Biochemist: The target is a cell-wall binding lipoprotein from Bacillaceae: MKKRHLAVILLASATLLSACGTPEEQIHKSLEETVVLEKDFEKQQKPLMKLEKEEKSLFDEIMNLGMKKFDEIVALSDKALANLDKREELLAKEEKAMAASKKEFDNIDHLIDKLKDDQLKGKAKELKKLMNRRYDSHEQLVKAYREAIKEDRKIYEMMKDKELKLEDLEAQIETANNVQEEVLKASEQFNKFTDQFNEEKEKLYKEAGITND

The starting minibinder is: MTLEEQIKEAMKLLKILFKQYLEVEEMKRTGESPYTPEELEIMLFILENAIFKVFGRIGDLQLELLEEHREWYNQ

Structural biologist: All the structures and binding outcomes here are computational estimates, and none has been measured.

Biochemist: What does the first edit to the binder, G56K, do?

Structural biologist: It is expected to enhance affinity. The glycine, in helix 2, offers only a backbone hydrogen bond to target K56. Lysine keeps that, lies against target D60 and M63, and hydrogen bonds to target N64. The added reach probably explains the gain, and this variant becomes the reference for further edits.

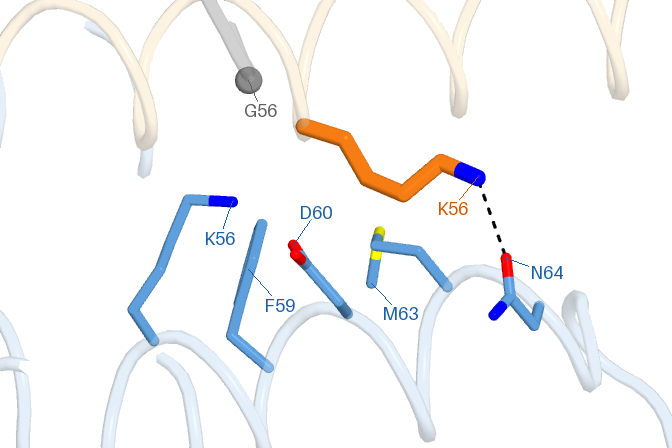
G56K beside target D60, M63 and N64, with the old side chain gray, the new one orange and target residues blue. These views use one predicted model apiece and draw its polar contacts as dashes; the text goes by what most predictions agree on, which may be fewer bonds.

Biochemist: What about Y73T, in the binder's terminal loop?

Structural biologist: Computed binding holds level, so the reference stays. Threonine still touches target F41 and E42, while tyrosine's contact with target Q45 and backbone hydrogen bond to N198 appear dispensable.

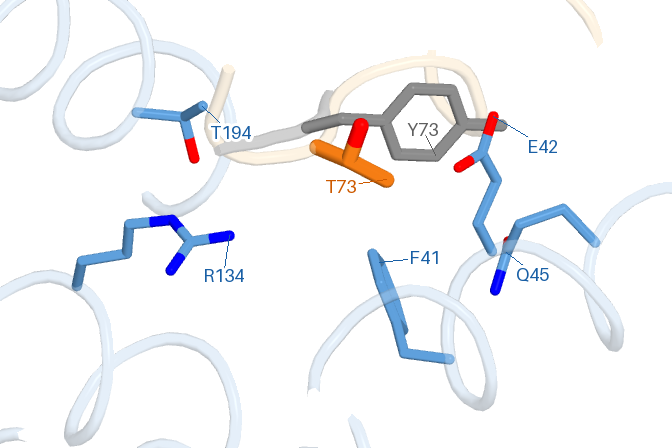
Y73T near target F41, E42 and Q45.

Biochemist: And E67Y with Y73R?

Structural biologist: The predicted effect is neutral, and neither is kept. In helix 2, Y67 trades a salt bridge with target K53 for a hydrogen bond to the backbone of target M49. R73 leaves the patch around target F41 and pairs with target D195, so gains and losses may cancel.

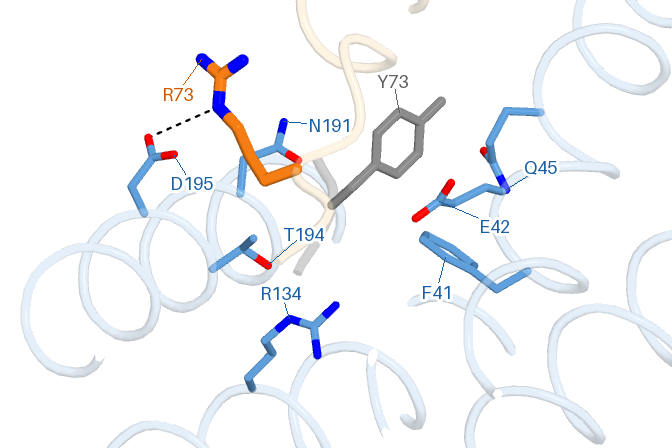
Y73R with target F41, N191, T194 and D195.

Biochemist: How do F55M and Q62E fare, both in helix 2?

Structural biologist: Predicted affinity is about the same, leaving the reference in place. Methionine covers most of phenylalanine's largely hydrophobic site, including target F59, M63 and I173, but misses L166. E62 stays against target Q180 and loses glutamine's hydrogen bond to N177.

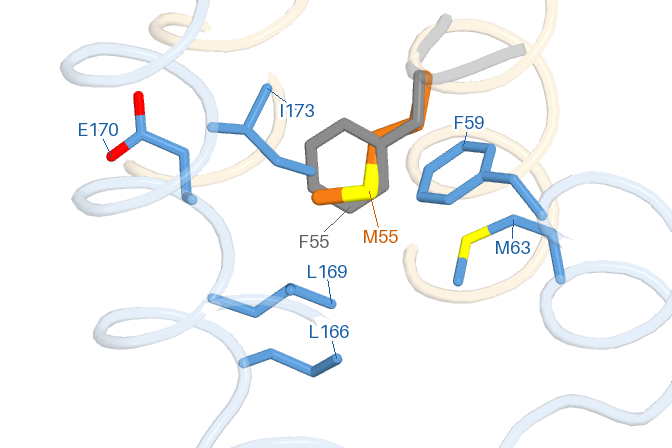
F55M among target F59, M63, L166 and I173.

Biochemist: What happens with K56D?

Structural biologist: Computed binding goes down, so lysine stays. Aspartate gains a salt bridge to target K56, but gives up the contacts with target M63 and N64 and puts negative charge near target D60. Shorter reach and repulsion plausibly outweigh the new pairing.

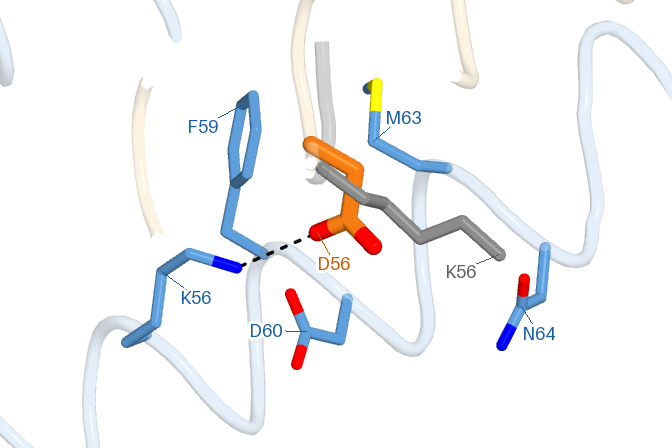
K56D beside target K56, D60, M63 and N64.

Biochemist: And L63D with E71R, further along helix 2?

Structural biologist: This pair is predicted to destabilize the complex and is dropped. R71 turns a like-charge encounter with target E94 into a salt bridge. However, D63 loses leucine's packing against target E52 and K53, and binder R70 loses its bridge to target E52. Those losses may dominate, though neither edit is tested alone.

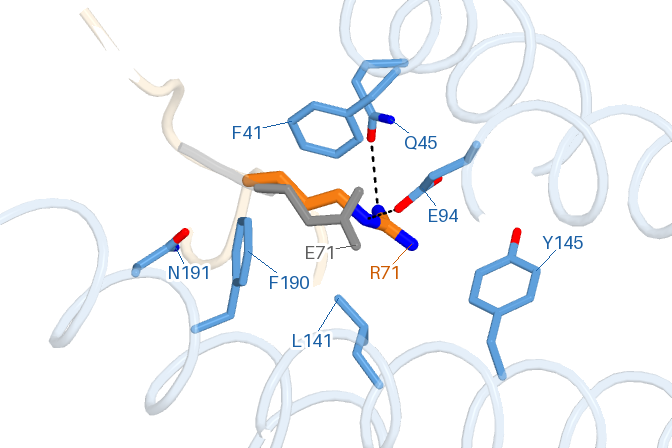
E71R with target F41, Q45 and E94.

Biochemist: What comes of E25K with F55W?

Structural biologist: The variant is predicted to bind better and becomes the reference. In helix 1, E25 has no steady partner, whereas lysine forms a salt bridge with target E167. Tryptophan keeps target F59, M63 and I173, and reaches I155 and M159 in place of L166, L169 and E170. Either the matched charge or the larger ring could be responsible.

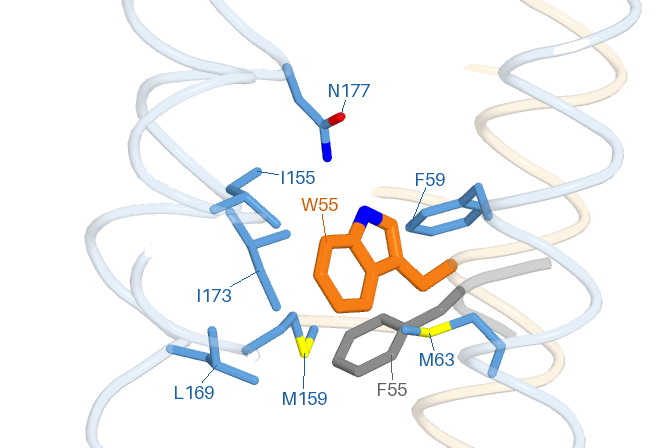
F55W among target F59, M63, I155, M159 and I173.

Biochemist: How about F18L with Y73N?

Structural biologist: Modelled binding hardly moves, and the reference stands. In helix 1, leucine retains target E170 and I173 but not L166. N73 exchanges tyrosine's packing against target F41, Q45 and F190 for a hydrogen bond to N191.

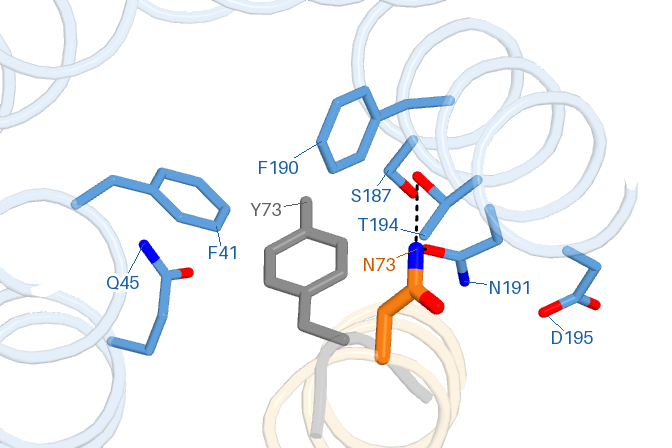
Y73N near target F41, F190 and N191.

Biochemist: What does E67Y do alongside R70S?

Structural biologist: The predicted effect is strongly negative, and both are discarded. In the reference, E67 and R70 form salt bridges with target K53 and E52 respectively, and both lean on target M49. The variant cannot be placed reliably, so its contacts are unknown. Since E67Y is tolerated in an earlier pair, I suspect R70S or the loss of both bridges together.

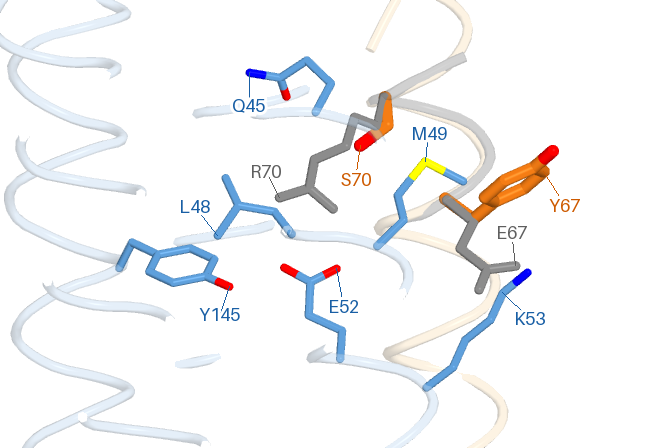
R70S and E67Y laid onto the earlier design's pose, near target Q45, M49, E52 and K53.

Biochemist: And Y21R with Y73M?

Structural biologist: Together they are expected to reduce affinity, so neither carries forward. In helix 1, R21 swaps packing against target L166 for a salt bridge with E170, while binder K15 loses its bridge to target E174. M73 keeps target F190 and adds S187, but leaves F41 and Q45. Tolerance at position 73 elsewhere points tentatively to Y21R.

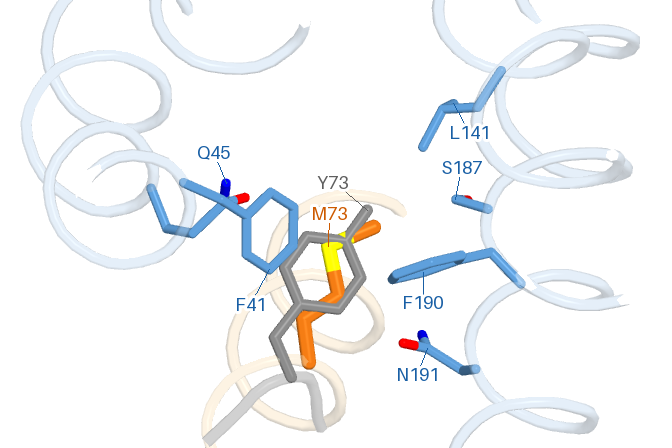
Y73M with target F41, Q45, S187 and F190.

Biochemist: What if K56G comes with Q62M?

Structural biologist: No clear change is predicted, and the reference is retained. Glycine gives up target D60, M63 and N64, while M62 adds target N177 to its contacts with Q180 and L184. Methionine may compensate, or lysine may matter less in this background.

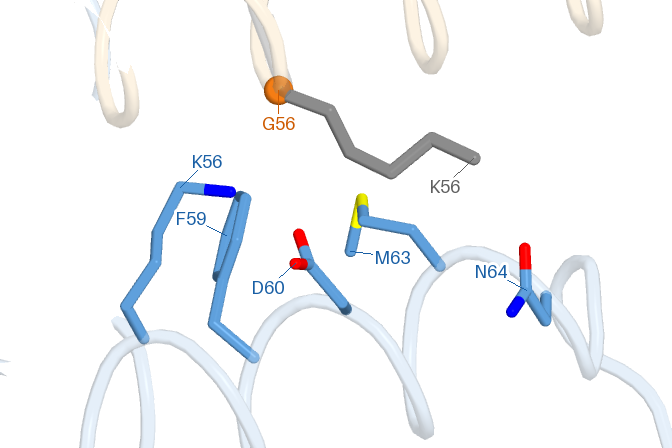
K56G beside target D60, M63 and N64.

Biochemist: What about L66F, in helix 2?

Structural biologist: Computed binding stays much the same, so leucine remains. It touches target L184, and phenylalanine adds target E52, Y145, V183 and S187. The contacts do not explain why the extra packing brings no gain.

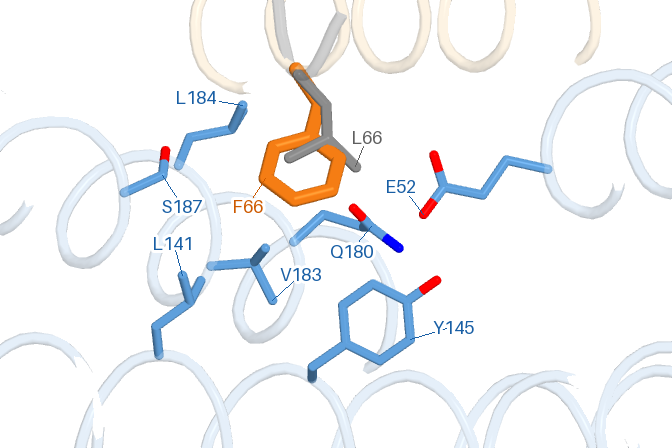
L66F among target E52, Y145, V183 and L184.

Biochemist: And D60T with H69R, on that helix?

Structural biologist: Their predicted effect is neutral, and neither is adopted. T60 escapes the like charge of target D60, but has a hydrogen bond to target K56 in place of a salt bridge. R69 gains a bridge to target E188 and loses histidine's hydrogen bond to S187. These may be even trades.

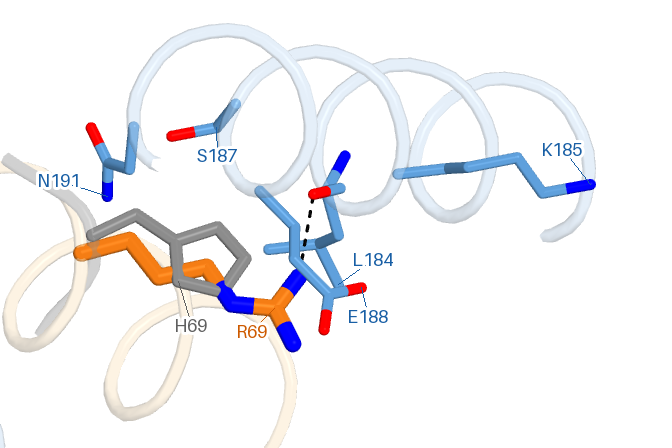
H69R near target L184, S187 and E188.

Biochemist: How does I51Q fare?

Structural biologist: Expected affinity is essentially unchanged, as is the reference. This helix 2 isoleucine rests on target L166, whereas glutamine only grazes L166 and E170, suggesting that the position contributes little.

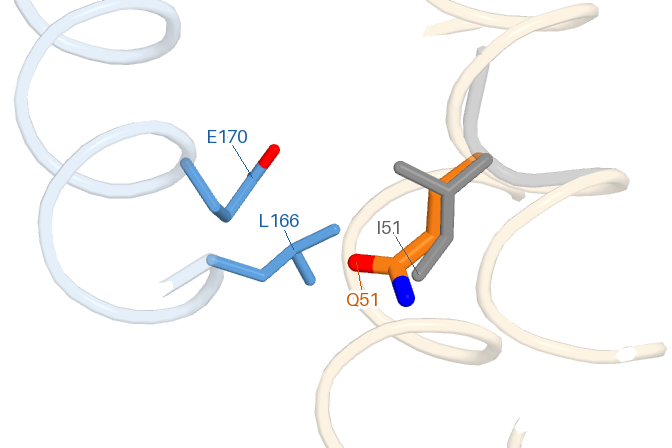
I51Q beside target L166 and E170.

Biochemist: And K15R, in helix 1?

Structural biologist: It is predicted to bind about equally well, so lysine stays. Both side chains form a salt bridge with target E174, and either positive group seems to serve.

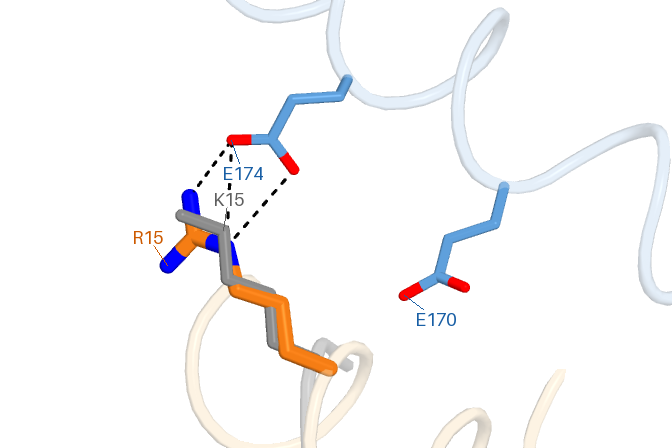
K15R with target E170 and E174.

Biochemist: What follows from K8D with L63Y?

Structural biologist: The complex's modelled stability is similar, and both are left behind. In helix 1, K8 only brushes target E181, and aspartate finds no lasting partner. Y63 covers target E52, K53 and K56 as leucine does, which the aspartate tried there does not.

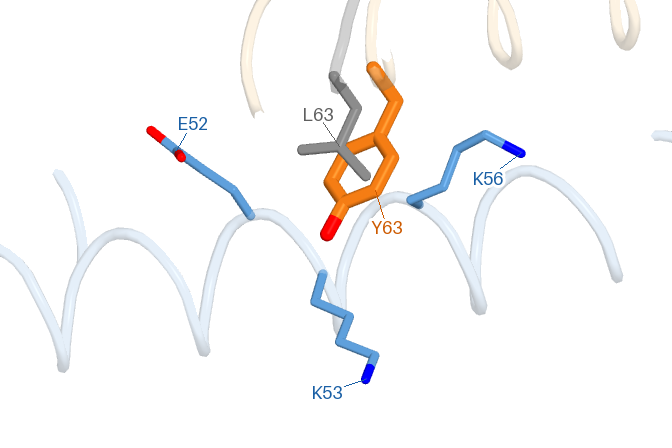
L63Y against target E52, K53 and K56.

Biochemist: What about F52L with R70K, in helix 2?

Structural biologist: This step leaves computed binding level and the reference intact. L52 keeps target M63 and G66 but loses M67 and L166. K70 loses arginine's hydrogen bond to target Q45, yet preserves the M49 contact and E52 salt bridge, which may be what matters most there.

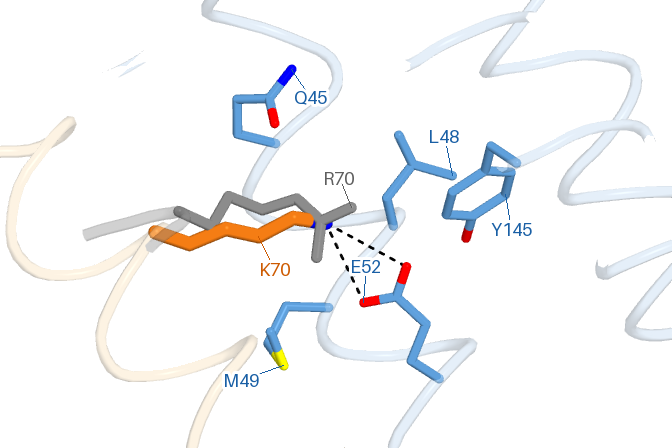
R70K near target Q45, M49 and E52.

Biochemist: And L14D with W72K?

Structural biologist: Computed binding goes up, making this the reference. In helix 1, L14 only skims target I173 and N177, and aspartate sits near the like-charged E170. In helix 2, K72 touches target N191 just as tryptophan does. Neither explains the gain directly. Binder W55 does acquire packing against target L166 and E170 and a hydrogen bond to E170, so the benefit may come from a shift in fit.

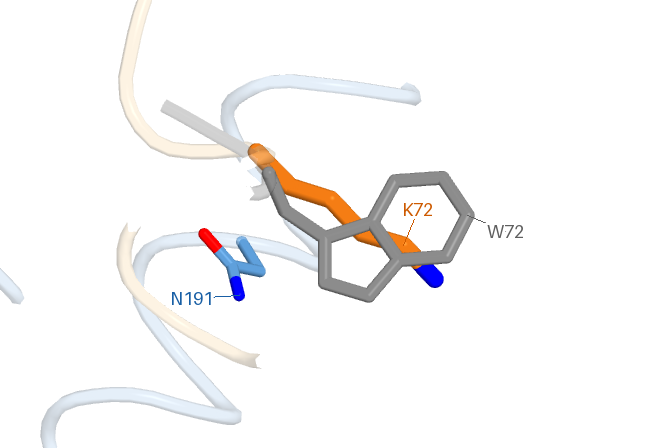
W72K beside target N191.

Biochemist: Which design ranks highest overall?

Structural biologist: That one, carrying L14D, E25K, F55W, G56K and W72K. It is predicted to bind far better than the start, with a confidently modelled interface: MTLEEQIKEAMKLDKILFKQYLEVKEMKRTGESPYTPEELEIMLFILENAIFKVWKRIGDLQLELLEEHREKYNQ

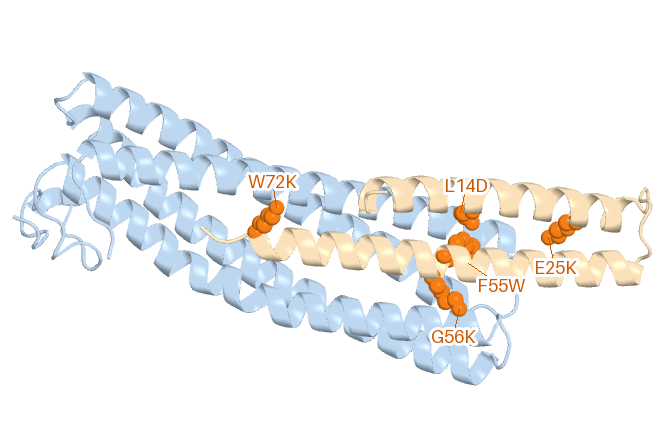
The final complex, with the target pale blue, the binder pale orange and side chains that differ from the start as orange spheres.

Biochemist: So what does this target want from a binder?

Structural biologist: The predictions favor a long, positive side chain at binder position 56, reaching target D60, M63 and N64, the only gain traced to a single edit. They also favor positive residues at binder 15 and 25, facing target E174 and E167, and a large hydrophobic residue at 55 against target F59, M63 and I173. Binder K25 and W55 are supported only as a pair, as are D14 and K72.

Elsewhere on the binder, the predictions suggest keeping arginine or lysine at 70 for target E52, leucine or tyrosine at 63, and tyrosine at 21. Position 73 accepts varied side chains, and extra bulk at 66 adds nothing evident. They disfavor aspartate at 56, L63D with E71R, Y21R with Y73M and, most of all, removing the charged residues at 67 and 70 together.